Biochemist: The target is the fructose transporter subunit IIB from the phosphotransferase system of Lactobacillales, possibly just one domain: MTKILAACGAGVNSSHQIKHAIEEEMKKRGYSVTCDAVMIKDITEDMLNKYDIFAEIADTDFSFDIKIPVVNAGPILYRIPAMAKPVYDEIESIIK

The starting binder is a nanobody: EVQLVESGGGLVQAGGSLRLSCVASGIGANLEVAAWYRQPPGNERDWVATIAGDITAYADSVKGRFTVSRDNAKNTLYLQMNSLEPEDTATYYCWDILKDIWGQGTLVTVSS

This is the structural model for those sequences.
Amino acid sequence: MTKILAACGAGVNSSHQIKHAIEEEMKKRGYSVTCDAVMIKDITEDMLNKYDIFAEIADTDFSFDIKIPVVNAGPILYRIPAMAKPVYDEIESIIK
Amino acid sequence: EVQLVESGGGLVQAGGSLRLSCVASGIGANLEVAAWYRQPPGNERDWVATIAGDITAYADSVKGRFTVSRDNAKNTLYLQMNSLEPEDTATYYCWDILKDIWGQGTLVTVSS
Repeated sequence: MTKILAACGAGVNSSHQIKHAIEEEMKKRGYSVTCDAVMIKDITEDMLNKYDIFAEIADTDFSFDIKIPVVNAGPILYRIPAMAKPVYDEIESIIK
Repeated sequence: EVQLVESGGGLVQAGGSLRLSCVASGIGANLEVAAWYRQPPGNERDWVATIAGDITAYADSVKGRFTVSRDNAKNTLYLQMNSLEPEDTATYYCWDILKDIWGQGTLVTVSS
């Protein structure tokens, strides 16, 4: 089971939308995925390293190095399927 | 620091038209990636339309009737609503997706 952490800077609504969208699309593609939604300010290095993929909505500036794959998931929020597809394709390529 | 203010709502008869405006103000204000949502009375907010650069997208229920546009010089997002129906009655909200900032909303009431 792949564990994804989705985060945004301003509020949790955006990361919850990302969470729902990723879980639905990856299930549709045949993968077992869970996604958690948090605010960037709540993320610690130890917490992040327990996940397989970090899905950011905007560039993040942590005081620590990110050791897991990072995907820019912002385009999922646009509700434009053509802009979301590359995000899902990238996640799938990491899972495989 | 960035604020969004919607305006242009009101009472309109079915078949009528309204144009909503959302003005972004403050340091760094822009509407490069933004959306309209609406909240019918007693219901959750529903997506209406998105503009991202030159690309637009619409909910099926409004396609062909609503048009989203942006005037970058005025930092203003517009929603042109034509052929209004009673089910279009809602509070309409503008959302700066990148900054995750919402306006306070403007009420549209469509009477039959």

Where do they meet?

Structural biologist: Numbering each chain sequentially, the site includes the target's L77 to I80, M83, and the loop around A10. In the nanobody, V33 of CDR1 lies against target Y78, and framework W47 against target R79. From CDR2, T50 hydrogen-bonds to the backbone of Y78, while A52 and I55 meet target M83 and I80. From CDR3, I97 rests on target L77 and Y78, and D100 reaches the A10 loop. All structures and binding outcomes here are computed, not measured.

Biochemist: What happens in a mutant with T50Y, A57I and L98Y?

Structural biologist: Computed binding goes down sharply, and no reliable pose emerges. Originally, the binder's A57 in CDR2 only grazes target R79 and I80, and L98 in CDR3 grazes target Y78. All the replacements are larger, and tyrosine may not fit where T50 holds the target backbone.

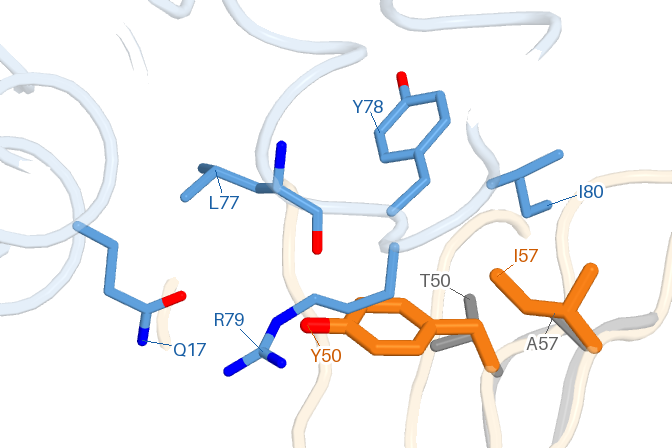
T50Y and A57I overlaid on the earlier pose near target Y78, R79 and I80, with old side chains gray, new ones orange and target residues blue. These views use one predicted model apiece and draw its polar contacts as dashes; the description keeps to bonds found in a majority of the models.

Biochemist: And A52S with L98Y?

Structural biologist: That comes out behind in the prediction, with no dependable placement. Serine brings a hydroxyl to where alanine met the greasy target M83, and tyrosine adds bulk near target Y78. Either could be responsible.

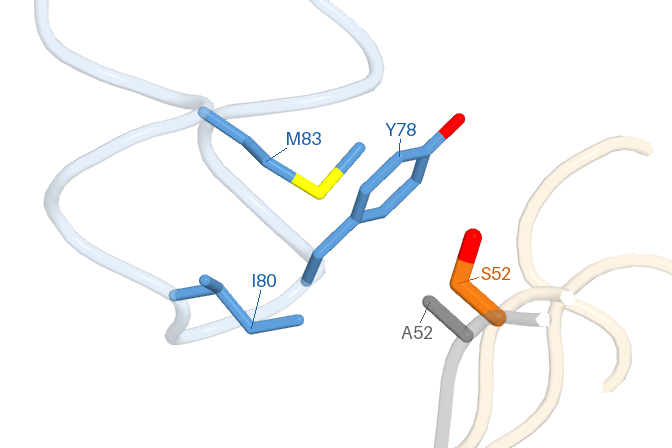
A52S beside target Y78, I80 and M83.

Biochemist: How about T50I, I55V and D100N?

Structural biologist: Predicted binding is greatly reduced, and the pose is uncertain. Isoleucine lacks the hydroxyl of T50, and valine shortens the side chain meeting target I80. Asparagine removes the charge from D100, which touched target A10 and hydrogen-bonded to the backbone of G11.

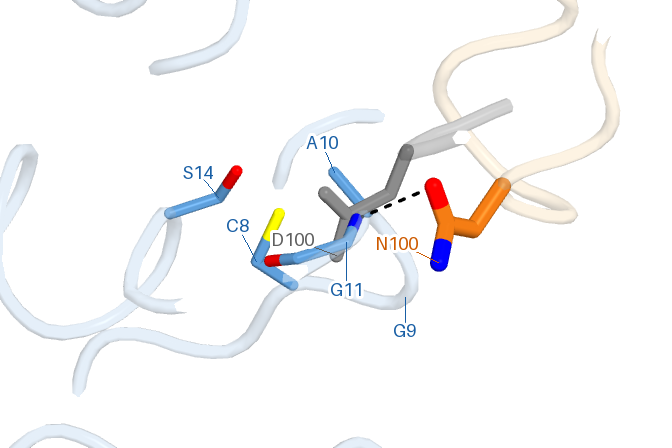
D100N beside target C8 to G11 and S14.

Biochemist: What about T50G with D100N?

Structural biologist: This pair is predicted to weaken binding severely, leaving no trustworthy pose. Glycine adds no bulk, so crowding is an unlikely cause. Both changes alter hydrogen-bonding residues, and I can't separate their costs.

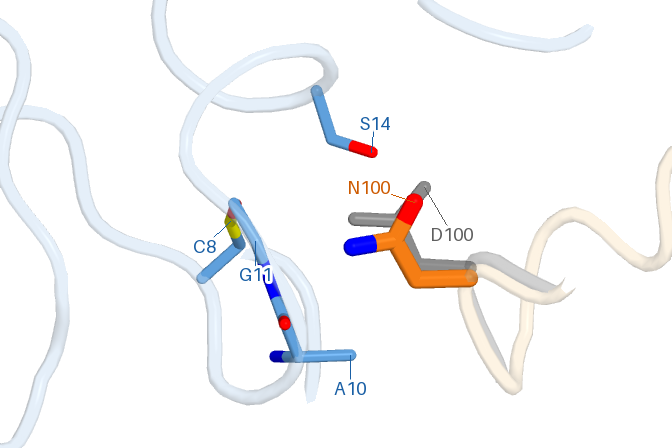
D100N overlaid on the earlier pose near target A10, G11 and S14.

Biochemist: Suppose D100N comes with V33M and A52K?

Structural biologist: It falls far behind in the prediction, again without a settled pose. Methionine lengthens the side chain facing target Y78, and lysine puts a charge by target M83. The recurring D100N is suspect, since carboxylates suit backbone NH groups, but it never appears alone.

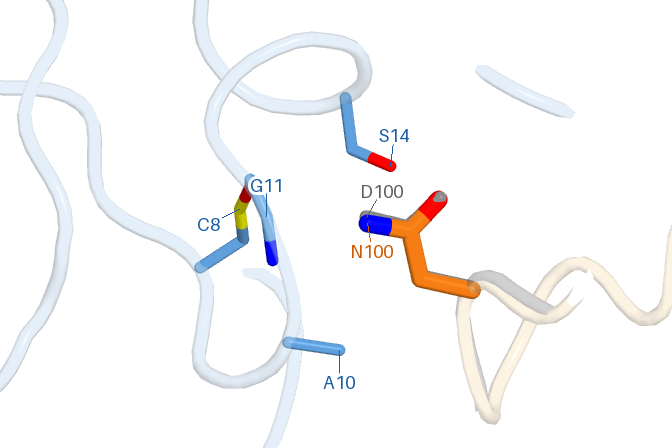
D100N laid onto the earlier pose beside target C8, A10, G11 and S14.

Biochemist: And T50N, A52L and I97G?

Structural biologist: Computed binding drops steeply, and the nanobody can't be placed with confidence. Position 50 gets an amide, position 52 grows beside target M83, and position 97 loses the side chain covering target L77 and Y78. No single cause stands out.

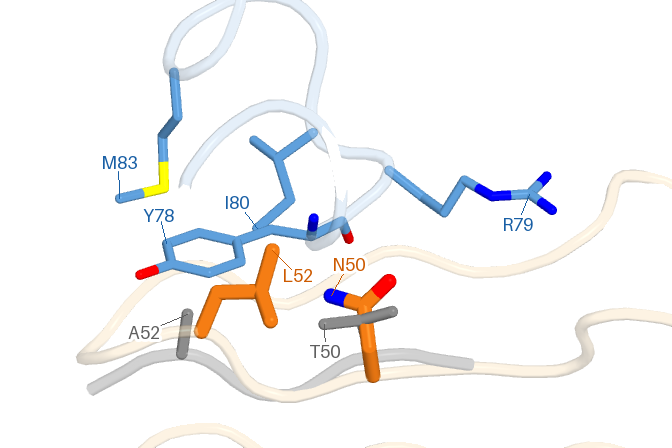
A52L and T50N overlaid on the earlier pose near target Y78 to I80 and M83.

Biochemist: What do V33Y, T50S and L98P do?

Structural biologist: Predicted binding is improved, and this becomes the working design. Serine keeps the hydrogen bond to the backbone of target Y78, suggesting that a small hydroxyl-bearing residue suits position 50. Y33 offers target Y78 an aromatic neighbor, while P98 brushes target I57, A58 and Y78 and may stiffen CDR3. Elsewhere, framework Y37 gains a hydrogen bond to target Q17, W95 in CDR3 meets target S14, and D100 leaves target A10.

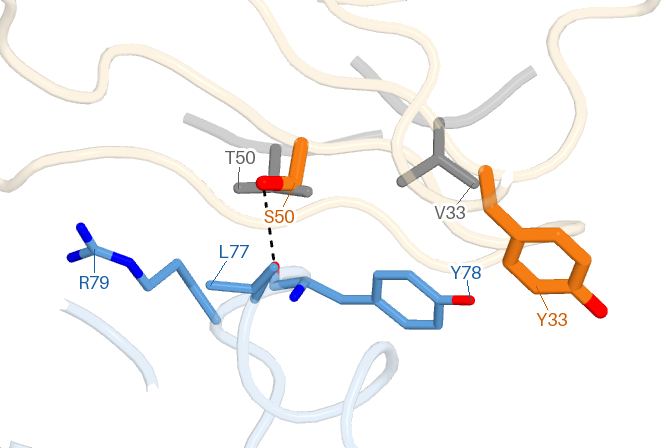
T50S and V33Y beside target L77, Y78 and R79.

Biochemist: From there, Y33D with D100S?

Structural biologist: Computed binding goes down a long way, with no credible pose. Aspartate replaces a ring with a charge against target Y78. Serine may be too short for the hydrogen bond that D100 now makes to the backbone of target G9.

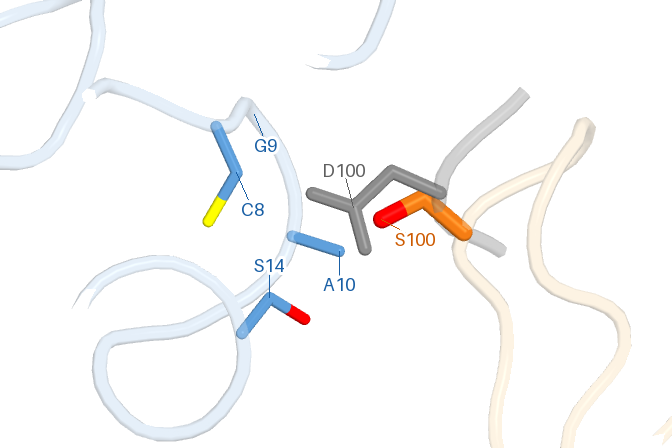
D100S beside target C8, G9, A10 and S14.

Biochemist: How do W95T and I97V fare?

Structural biologist: Predicted binding is essentially unchanged, so the working design stays. W95 lay against target S14 and L77, whereas threonine makes no lasting contact. V97 keeps target L77 and Y78 and adds G74. Binder Y37 trades its hydrogen bond to target Q17 for one to the backbone of L77, and the backbone of framework R45 bonds to Q17, perhaps offsetting the lost ring.

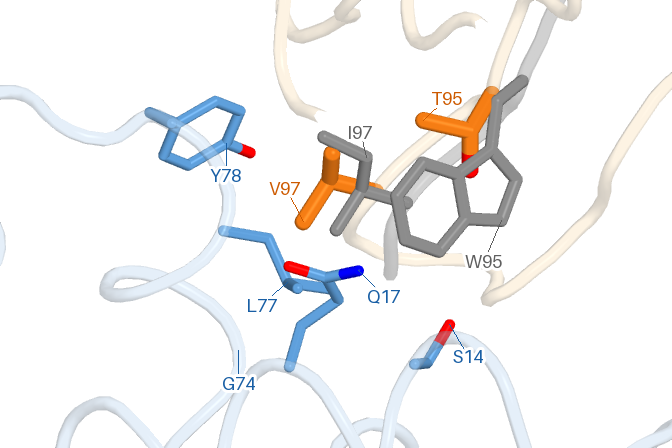
I97V and W95T among target S14, Q17, G74, L77 and Y78.

Biochemist: And A52P with K99I?

Structural biologist: They come out about level in the prediction, and neither is kept. Proline adds target I80 to alanine's contacts with Y78 and M83, but S50 no longer nestles against Y78. In CDR3, K99 had no persistent partner, and isoleucine only skims target A58.

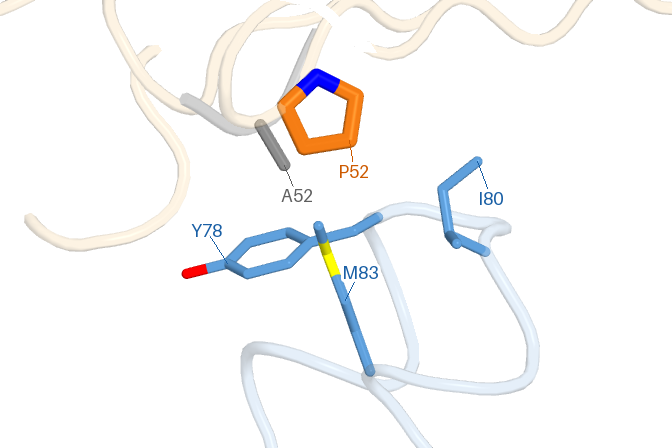
A52P beside target Y78, I80 and M83.

Biochemist: What if Y33V and P98L restore those starting residues?

Structural biologist: That is predicted to weaken binding. V33 still meets target Y78, but L98 loses proline's light touch on target I57. S50 loses its close fit against target Y78, and D100 its bond to target G9. Since serine remains, Y33, P98 or both evidently contribute.

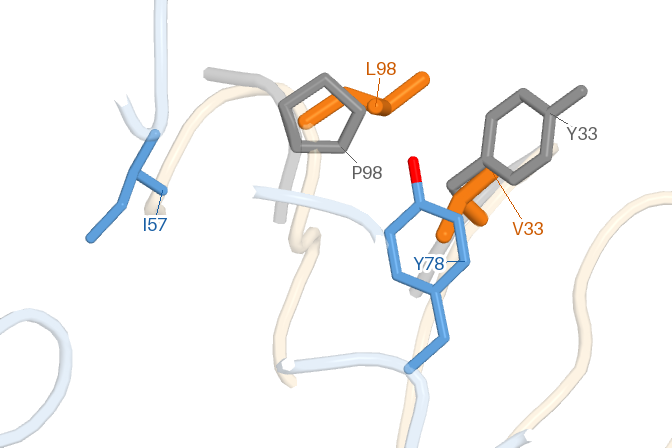
P98L and Y33V with target I57 and Y78.

Biochemist: What about A57M with I97G?

Structural biologist: Computed binding goes up, making this the working design. Methionine settles against target I80, which alanine only grazed. Glycine gives up target L77 and nearly all contact with Y78, yet Y37 now hydrogen-bonds to target R79 and the backbone of L77, and leans on Q17 instead of bonding to it. A52 loses target Y78, and W95 loses target S14. Removing bulk may let the framework seat differently.

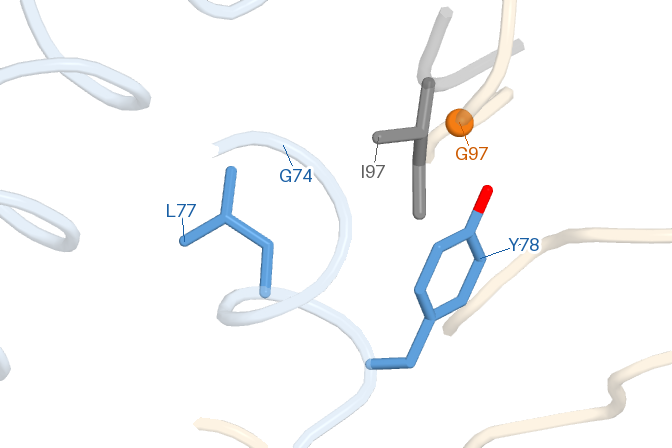
I97G beside target G74, L77 and Y78.

Biochemist: On that background, A52P and G97V?

Structural biologist: Predicted binding is heavily reduced, and no convincing pose forms. Proline enlarges the residue by target M83, and valine refills the space by target Y78. Each appeared earlier without a net penalty, so context seems to matter.

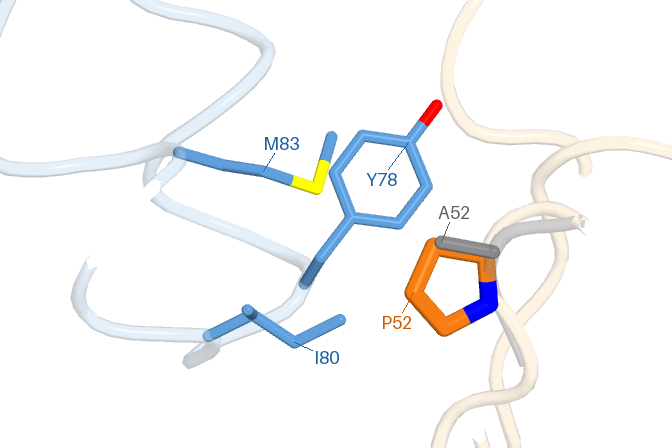
A52P overlaid on the earlier pose near target Y78, I80 and M83.

Biochemist: And G97V with I55V?

Structural biologist: This mutant also comes out far behind in the prediction. V55 still meets target I80, and V97 covers target L77 and Y78. Older contacts return, including Y37's bond to target Q17, but Y37 loses the backbone of target L77, and R45 loses target N13 and Q17. Valine may disturb the framework's seating here, although it was tolerated alongside T95 and A57.

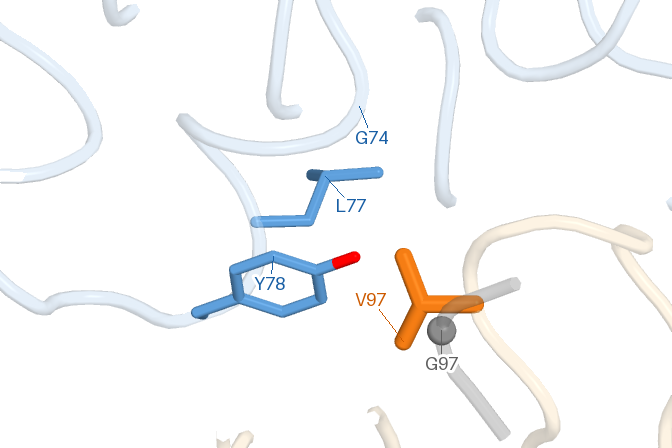
G97V beside target G74, L77 and Y78.

Biochemist: What does A52P do with M57A?

Structural biologist: The pair is predicted to strengthen binding and becomes the working design. Proline spans target Y78, I80 and M83, where alanine met only M83. A57 still reaches target I80, so that contact doesn't need methionine, and D100 regains the backbone of target G9. Proline's compact, nonpolar ring plausibly suits this patch, given the right neighbors.

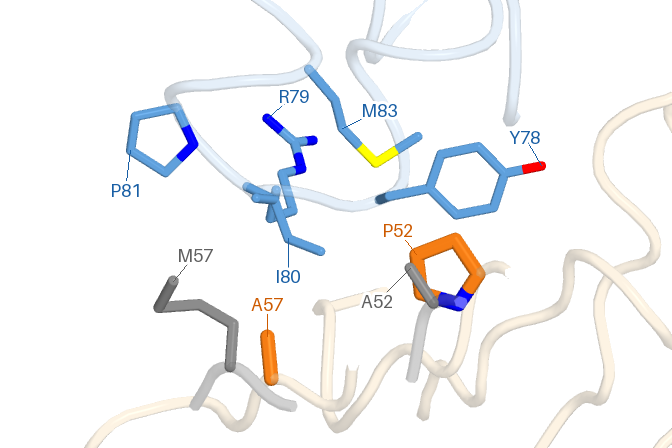
A52P and M57A beside target Y78 to P81 and M83.

Biochemist: And S50R, W95F and P98T?

Structural biologist: Computed binding falls sharply, and the pose becomes unreliable. Arginine is probably too large for serine's place against target Y78. Phenylalanine shrinks the ring covering target L77 and Y78, and threonine removes proline's constraint near target A58.

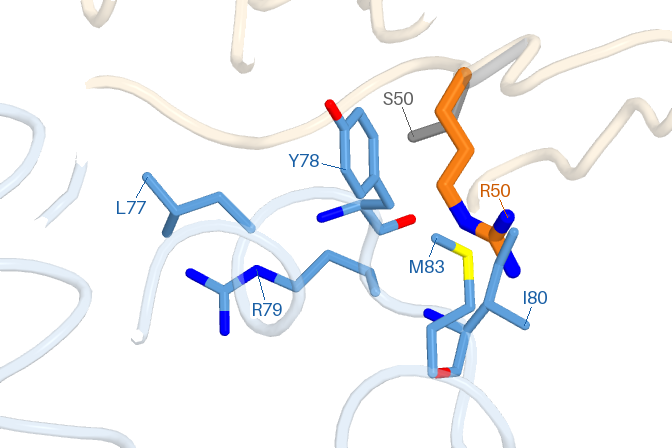
S50R overlaid on the earlier pose near target L77 to I80 and M83.

Biochemist: Which design is best overall?

Structural biologist: The one carrying V33Y, T50S, A52P, I97G and L98P: EVQLVESGGGLVQAGGSLRLSCVASGIGANLEYAAWYRQPPGNERDWVASIPGDITAYADSVKGRFTVSRDNAKNTLYLQMNSLEPEDTATYYCWDGPKDIWGQGTLVTVSS

Its predicted binding is far better than the starting nanobody's, though the modelled interface is only moderately confident.

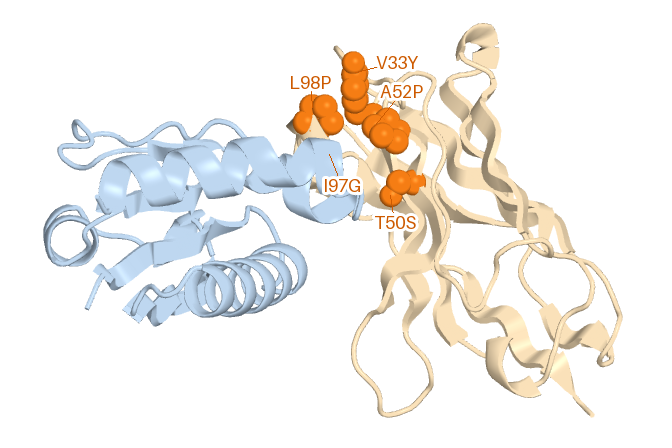
The final complex, with the target pale blue, the binder pale orange and side chains that differ from the start as orange spheres.

Biochemist: So what does this target want from a binder?

Structural biologist: The predictions favor surrounding target Y78 with an aromatic residue at 33, a small hydroxyl at 50 to bond to its backbone, and proline at 52, which also covers target I80 and M83. In CDR3, they favor proline at 98, glycine at 97 in this setting, and aspartate at 100 to hydrogen-bond to target G9 and S14. W95 covers target L77 and Y78, though an earlier mutant coped without it. The framework matters too: Y37 bonds to the backbone of target L77, R45 meets target N13 and Q17, W47 lies against target R79, and W102 bonds to target S14.

They argue against losing the hydroxyl or adding bulk at 50, putting charges at 33 or 52, replacing D100, or refilling 97 with valine once glycine is in place. These changes always came with others, so each warning remains an inference.